Student: The target is a bacterial CRM domain-containing protein: MKLSGKEKRKLRAAGNRLKPEVWIGKEGISEGVAETIENSFQTKELVKIKLQENCSLDKNEAAQILAQMITAQVVQIIGNTILLYRPLPEQAEEFLRCCGFLFRTYPKIHQTGG

The starting antibody Fv, numbered sequentially along each chain, is: VH: QVQLVQSGAEVKKPGSSVKVSCKASGYTSIYDITHWVRQAPGQGLEWIGYIQQYSGFTEYNQKFKDKATITADESTNTAYMELSSLRSEDTAVYYCARNYALKNYWGQGTLVTVSS VL: DIQMTQSPSTLSASVGDRVTITCSASSSVIVLHWYQQKPGKAPKLLIYTRSILRSGVPARFSGSGSGTEFTLTISSLQPDDFATYYCHQSDSTPETFGQGTKVEVK

Backbone model:
């Protein structure tokens, strides 16, 4: 099940207080970058990623790639920052049993700078 | 490390059914997705569908919608695929593959042979 | 459905050659993977999403491309690289594979 509009607004508000934790530069997304994001999701539900000015990746494509690699939902893209959400295992178990779906087949989140 | 072990080869008659299992051992996650892929002799790879292990949510290739039924048993970390109304053209090696985040693991394959 | 067409279907090469395999999609694809398969074995993921090299895969493998055109390159072919290679898109269902490219000894 998709997050409700109310849930997304709460996550975006929480995200506004976060500093970027992961930076993606001219070398783009690597397995090491993905591992860093995965490690952060072991103790957090929200992770903020910043695309540096020398990164050639389109921000919407980067978000889609990361969401699929990490099995996370894109909550927000503002400027060159991407906010990803993934519930911790205990909360995800309850969510999945209640709603029967978690993040497998995301449509493209944004077509352009959105 | 995760290992996917599939059930053994099967020889079946036309019109019968077969259920292939895919058991994961080692670290697994509630976010795991199990895909089923087939490969007919001398042919390429063909995607059948997937199941999200914990929720039971499935999507199928339309070609296999009436042929394959994918299920999961979260308590045993096992995915299943049942093929019904078997025909000779269903003869293939059937693979399960699990992915989540950086993890991509494949089972050893299960040969299903359909002959009279 | 997004059709994936690989070229060439078969490629004869010698150890040390630069090998290039292409994959064309019938519509734009973001998430495209490359797999290696040897006879009697399951496919092995080499490259995530166009160009992200999987840990443990030799650096002579690289991927590139965007939109509808993608390339797998082996900079200097080694004996272990004789295999069949598949591209695979996971942007939309049904997920689809190219028909494969067999790289064989010249």
């Amino acid at each position: 099940m998709k997050l409700s509009g109310k849930e997304k607004r709460k996550l975006r508000a929480a995200g506004n207080r976060l500093k970027p934790e992961v930076w993606i530069g001219k070398e783009g997304i690597s397995e090491g970058v993905a591992e860093t994001i995965e490690n952060s999701f072991q103790t957090k539900e929200l992770v903020k990623i910043k695309l540096q000015e020398n990164c050639s990746l389109d921000k919407n494509e980067a978000a889609q790639i990361l969401a699929q690699m990490i099995t996370a939902q894109v909550v927000q893209i503002i400027g060159n920052t991407i906010l990803l959400y993934r519930p911790l295992p205990e909360q995800a178990e309850e969510f999945l049993r209640c709603c029967g779906f978690l993040f497998r087949t995301y449509p493209k989140i944004h077509q352009t700078g959105g | 490390q995760v290992q996917l072990v599939q059930s053994g080869a099967e020889v079946k008659k036309p019109g019968s059914s077969v259920k292939v299992s895919c058991k994961a051992s080692g670290y697994t996650s509630i976010y795991d997705i199990t895909h089923w892929v087939r490969q007919a002799p001398g042919q390429g790879l063909e995607w059948i569908g997937y199941i999200q292990q914990y929720s039971g949510f499935t999507e199928y290739n339309q070609k296999f919608k009436d042929k394959a039924t994918i299920t999961a048993d979260e308590s045993t970390n096992t995915a299943y695929m049942e093929l019904s109304s078997l025909r000779s053209e269903d003869t293939a090696v059937y693979y399960c593959a699990r992915n989540y985040a950086l993890k991509n693991y494949w089972g050893q394959g299960t040969l299903v042979t359909v002959s009279s | 459905d997004i059709q994936m067409t690989q070229s060439p279907s078969t490629l004869s090469a010698s150890v040390g050659d630069r090998v290039t395999i292409t994959c064309s999609a019938s519509s734009s694809v973001i998430v495209l993977h490359w797999y290696q398969q040897k006879p009697g074995k399951a496919p092995k993921l080499l490259i995530y999403t166009r160009s992200i090299l999987r840990s443990g895969v030799p650096a002579r493998f690289s991927g590139s491309g965007s939109g509808t055109e993608f390339t797998l390159t082996i900079s200097s072919l080694q004996p272990d690289d004789f295999a069949t290679y598949y591209c695979h898109q996971s942007d939309s269902t049904p997920e689809t594979f190219g028909q494969g490219t067999k790289v064989e000894v010249k």

Tutor: All structures and binding effects here are computed predictions; none is measured.

Student: What does H:S55N + H:F57D + L:I30V do, with H: marking the heavy chain and L: the light?

Tutor: Predicted affinity rises, and this candidate becomes the parent sequence. The pose shifts: H:55 and H:57 leave target L96 and F101, while H:Y31 gains a backbone hydrogen bond to target T71 and H:Y100 reaches target I70 and R86. L:V30 keeps isoleucine's packing on target E61, Q64 and I65. The new seating may explain the gain, but no single change can be credited.

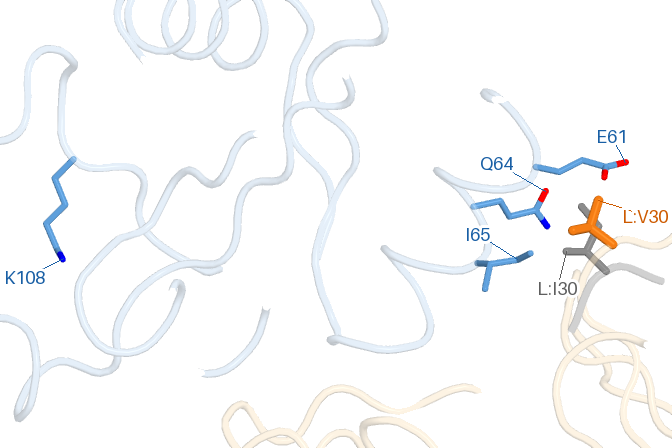
L:I30V beside target E61, Q64 and I65, with the old side chain gray, the new one orange and target residues blue. Throughout, dashed lines are the polar contacts of just the one model drawn; only those that persist from model to model count as bonds in the text.

Student: What about H:Y100F + H:A101F + L:I52F?

Tutor: Predicted affinity holds about level, so the parent sequence stays. Without its hydroxyl, H:100 in CDR-H3 loses hydrogen bonds to target E38 and R86, while H:F101 adds packing on target A34, E35 and M69. These effects may cancel. L:52 still rests against target I29.

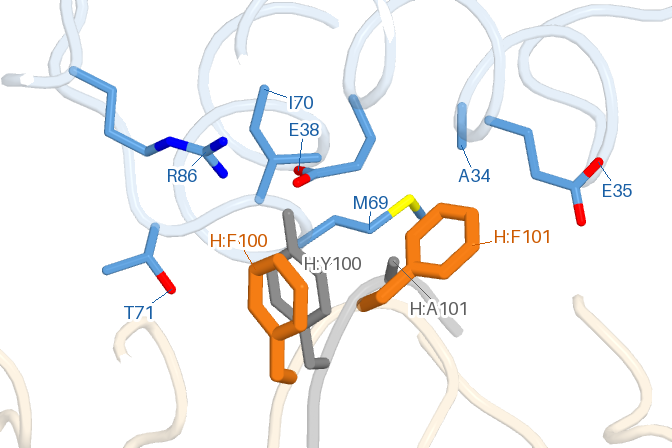
H:Y100F + H:A101F with target A34, E35, E38, M69 and R86.

Student: And H:D57L + L:I52L + L:S90R?

Tutor: Binding is predicted to stay much the same, and none is kept. H:L57 packs more fully on target M1, but L:L52 only grazes target I29. L:R90 retains the backbone hydrogen bond to target Q68 while losing serine's side-chain bond.

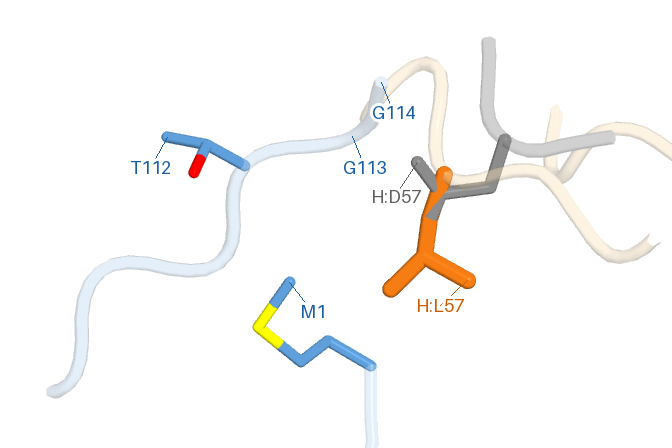
H:D57L near target M1 and T112 to G114.

Student: What happens with L:V30D alone?

Tutor: Predicted affinity falls sharply, so valine stays. The candidate has no reliable pose from which to read contacts. Valine in this CDR-L1 position lies against target E61, Q64 and I65, so aspartate probably removes nonpolar packing and puts negative charge beside a glutamate.

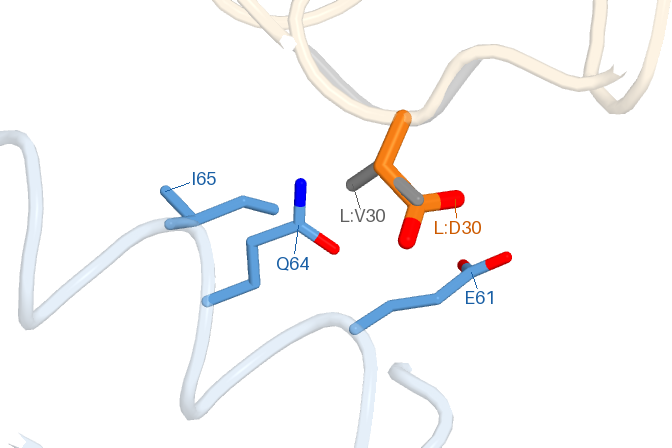
L:V30D laid onto the parent sequence's pose, with target E61, Q64 and I65.

Student: How does H:D57E + L:I52R + L:S90T fare?

Tutor: There is little difference in predicted affinity, and the parent sequence stands. H:E57 hydrogen-bonds to the backbone of target M1, and L:R52 trades packing for bonds to the backbone of target E27 and I29. L:T90 preserves serine's bonds to target Q68. The new bonds may merely replace bonds to water.

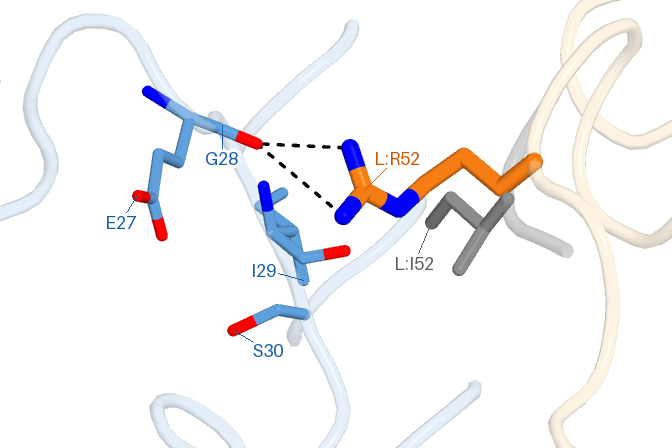
L:I52R alongside target E27 to S30.

Student: What about H:Y31F + H:Y54K + H:Y100I?

Tutor: This is predicted to weaken binding and is dropped. The pose shifts, H:I100 gives up tyrosine's contacts with target E38, I70 and R86, and neighbouring H:A101 loses its backbone bond to target M69. H:F31 still packs but no longer hydrogen-bonds to target T71 or P87. H:54 makes little contact either way. The lost polar anchors are a plausible cause.

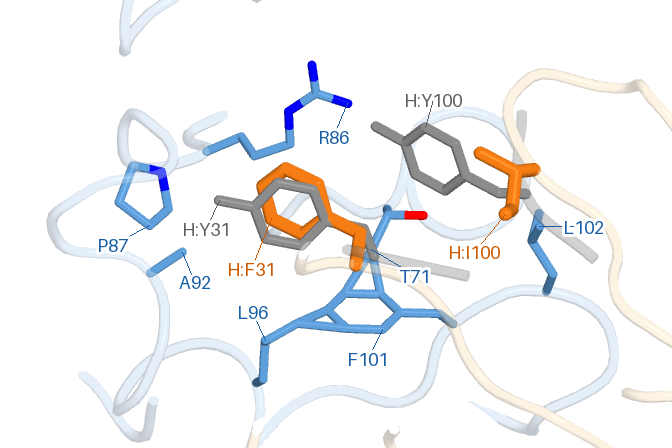
H:Y31F + H:Y100I, the old binder laid onto the new pose, with target T71, R86, P87, A92 and L96.

Student: And H:N55Q + L:I52M + L:S55R?

Tutor: Predicted affinity barely moves, so nothing carries forward. The longer H:Q55 reaches target M1 and H110, L:M52 keeps the packing on target I29, and L:R55 swaps a backbone hydrogen bond for a salt bridge with target E31. The contacts don't explain the lack of gain.

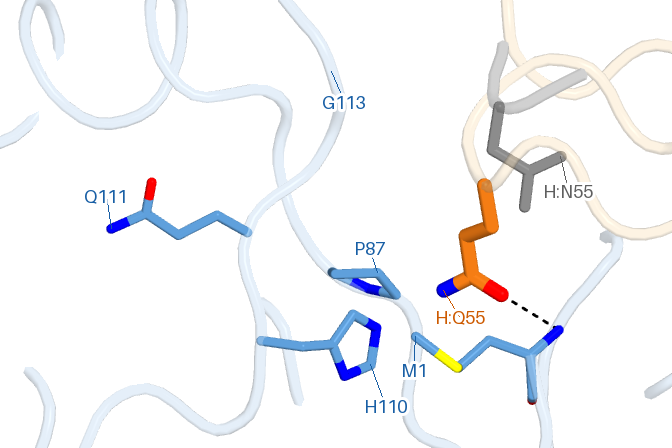
H:N55Q with target M1, H110 and Q111.

Student: What does L:S55R do by itself?

Tutor: It leaves predicted binding essentially unchanged, and serine stays. Arginine packs against target E31 in place of the backbone bond, this time without a salt bridge, suggesting that the pairing is not dependable.

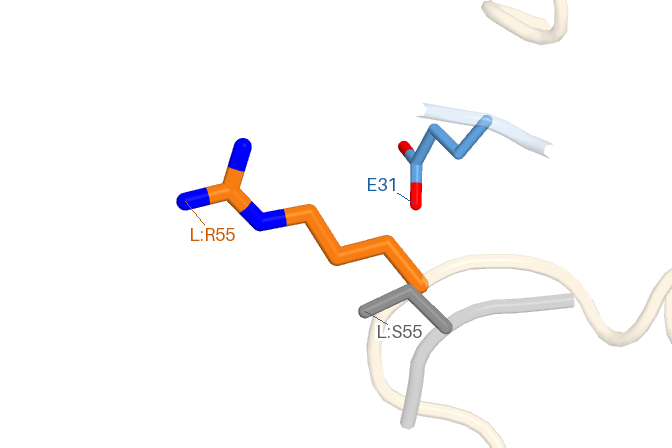
L:S55R next to target E31.

Student: How about H:N55Y + H:L102Y + L:R50G?

Tutor: Predicted affinity falls, and the candidate is set aside. Glycine in CDR-L2 removes the salt bridge to target E61. H:Y102 still lies against target E31 and M69, and H:Y55 only brushes target P87, but the pose shifts and H:Y100 leaves target I70. The missing charge pair may matter, though its effect is not isolated.

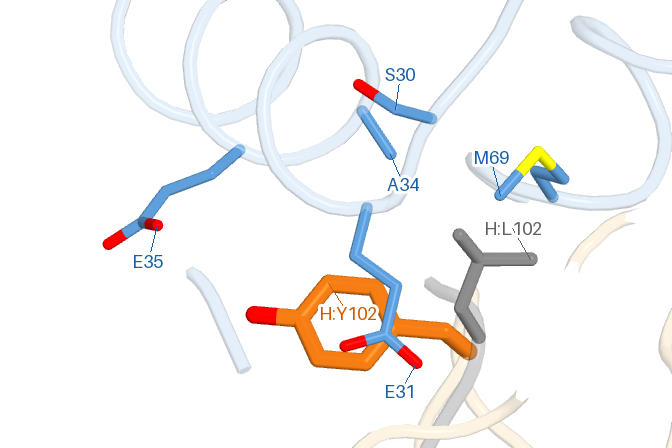
H:L102Y among target S30, E31, A34 and M69.

Student: What does H:Y100H do?

Tutor: It is predicted to strengthen binding and joins the parent sequence. Histidine keeps the hydrogen bond to target E38 and the packing on E38 and I70, while bonding to target T71 instead of R86. H:L102 also gains target A34. A smaller ring whose nitrogens can donate or accept hydrogen bonds seems to fit this polar spot better.

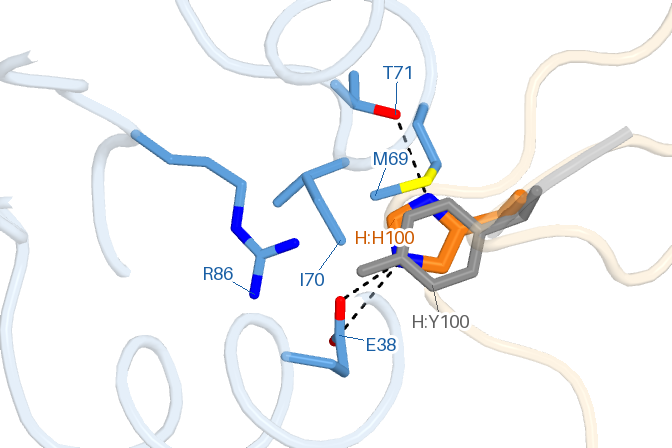
H:Y100H with target E38, I70, T71 and R86.

Student: And H:Y54D + H:L102T + L:R54K?

Tutor: Together they are predicted to weaken binding, so none stays. H:D54 exchanges packing on target P87 for a hydrogen bond to Q111, H:T102 loses target A34 and M69, and L:Y48 loses its bond to the M69 backbone. L:K54 gains a salt bridge with target E31, apparently too little to compensate.

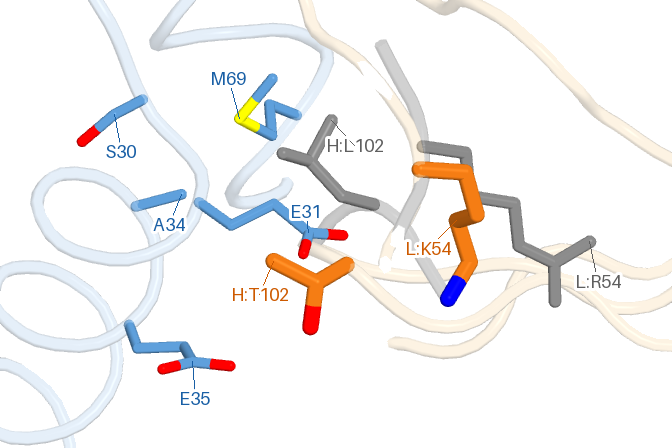
H:L102T + L:R54K near target E31, A34, E35 and M69.

Student: What comes of H:I30F + H:Y54I + L:T49Q?

Tutor: Predicted affinity falls, leaving the parent sequence in place. H:30 still touches target P89, and L:49 target I65. H:54 moves from target P87 to P89, and L:Y48 again loses its bond to target M69. These modest differences don't clearly explain the fall.

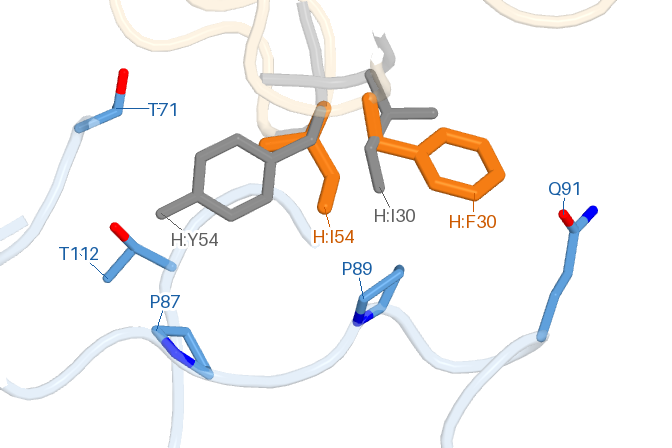
H:I30F + H:Y54I beside target P87 and P89.

Student: How does H:A101G + L:S90T + L:D91K compare?

Tutor: Binding is predicted to weaken, and the changes are discarded. H:G101 loses the backbone-to-backbone bond with target M69, perhaps because glycine loosens the loop, and H:L102 slips off target A34 and M69. In CDR-L3, L:K91 loses aspartate's hydrogen bond to target Q64, while L:T90 still holds target Q68. Any of these losses could contribute.

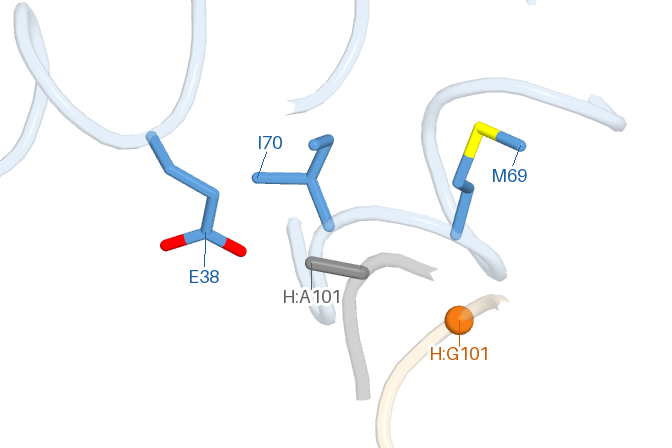
H:A101G with target E38, M69 and I70.

Student: And H:A101T alone?

Tutor: Predicted affinity is about the same, so alanine remains. Threonine preserves the backbone bond to target M69 and adds packing on target E38, possibly offset by H:L102 losing target A34 and M69.

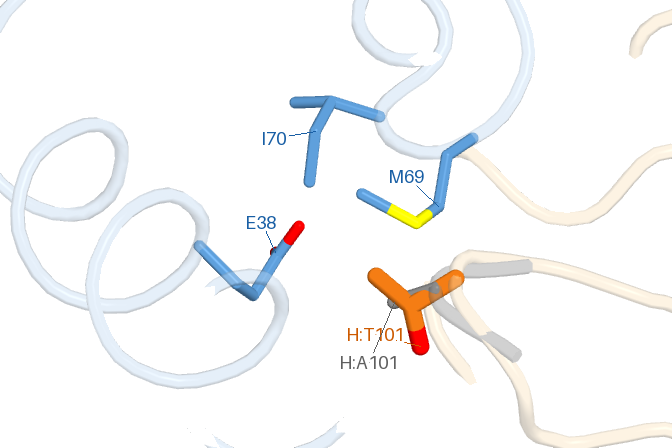
H:A101T beside target E38, M69 and I70.

Student: What about H:Y31F + H:A101S + L:R54Y?

Tutor: With these, predicted affinity falls, and none is adopted. H:F31 in CDR-H1 lacks the hydroxyl that bonds to the backbone of target P87. L:Y54 has no stable contact, and L:S55 loses its bond to target E31, while H:S101 keeps the bond to target M69. Both candidates carrying H:Y31F fare worse, which implicates the hydroxyl without proving its role.

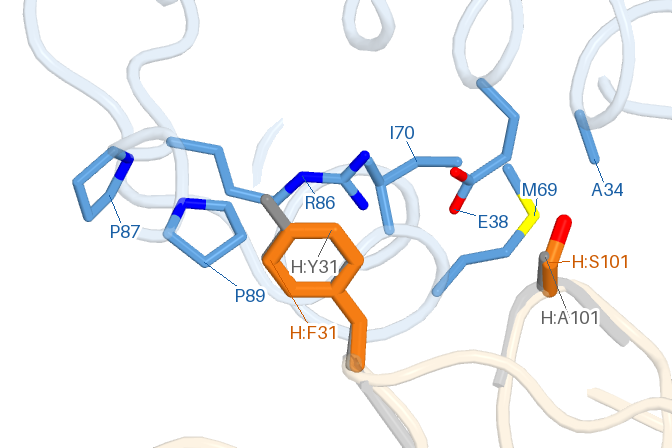
H:Y31F + H:A101S with target E38, M69, R86, P87 and P89.

Student: What does L:V30A do?

Tutor: It is predicted to weaken binding, so valine is retained. Alanine touches target E61 but not Q64 or I65. Although L:V31 picks up target I65, a lone methyl at L:30 seems too small to cover this helix face.

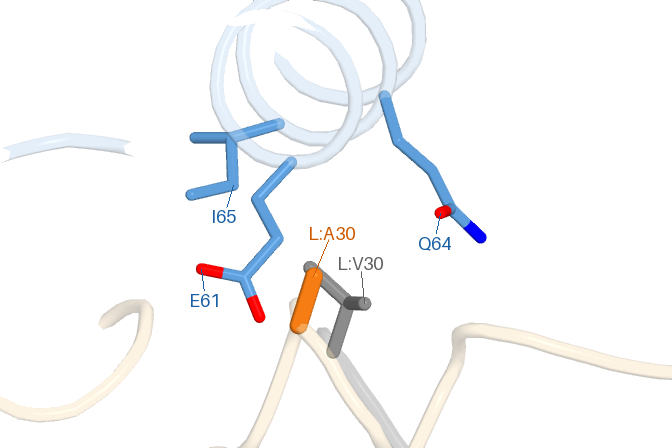
L:V30A against target E61, Q64 and I65.

Student: And H:I30P + L:V31L + L:I52L?

Tutor: Predicted affinity rises, and all three enter the parent sequence. The longer L:L31 adds target I65 to its packing on Q64 and Q68. H:P30 stays on target P89, which H:Y31 now contacts too. L:L52 only skims target I29 and S30, and L:R54 gains a salt bridge with target E31, though L:Y48 and L:S55 lose hydrogen bonds. Fuller helix coverage may help, but the changes cannot be separated.

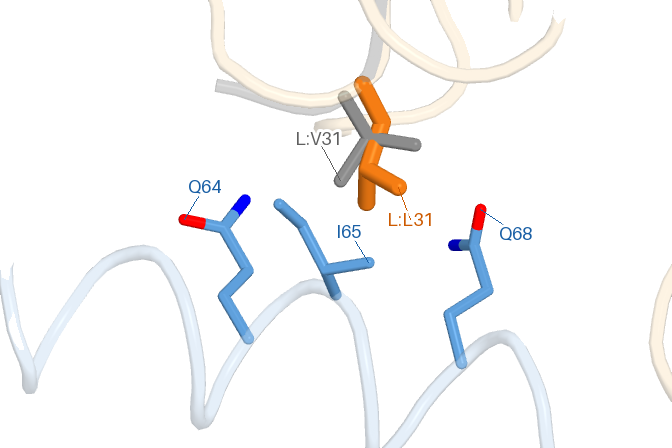
L:V31L with target Q64, I65 and Q68.

Student: Which design is best overall?

Tutor: That candidate, combining H:I30P + H:S55N + H:F57D + H:Y100H + L:I30V + L:V31L + L:I52L. Its predicted affinity is far above the start's, and its interface is modelled with confidence: VH: QVQLVQSGAEVKKPGSSVKVSCKASGYTSPYDITHWVRQAPGQGLEWIGYIQQYNGDTEYNQKFKDKATITADESTNTAYMELSSLRSEDTAVYYCARNHALKNYWGQGTLVTVSS VL: DIQMTQSPSTLSASVGDRVTITCSASSSVVLLHWYQQKPGKAPKLLIYTRSLLRSGVPARFSGSGSGTEFTLTISSLQPDDFATYYCHQSDSTPETFGQGTKVEVK

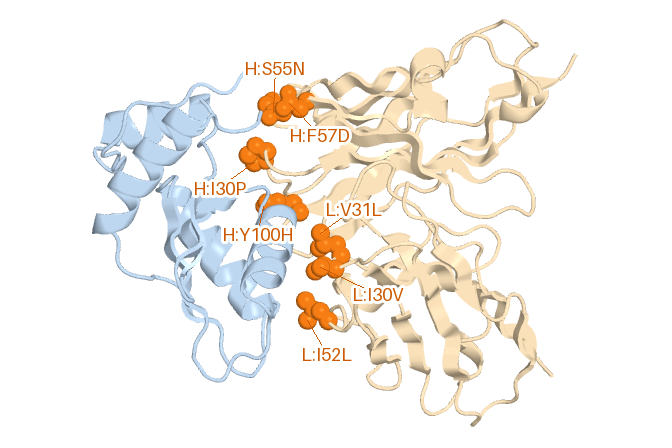
The final complex, target pale blue and binder pale orange, with side chains that differ from the start as orange spheres.

Student: So what does this target want from a binder?

Tutor: The predictions favor branched nonpolar side chains at L:30 and L:31 against the target helix spanning E61 to Q68. Polar partners surround them: L:R50 for target E61, L:D91 for Q64 and a small hydroxyl residue at L:90 for Q68.

Around target M69 to T71, they favor histidine at H:100, which also bonds to target E38, an intact backbone bond from H:101, and leucine packing at H:102. Tyrosine at H:31 links target T71 to the backbone of P87.

They disfavor alanine and especially aspartate at L:30. Less certainly, since these come with other changes, they disfavor glycine at H:101 or L:50, isoleucine at H:100 and phenylalanine at H:31. Extra polar contacts from H:55, H:57, L:52 or L:55 bring no evident predicted gain.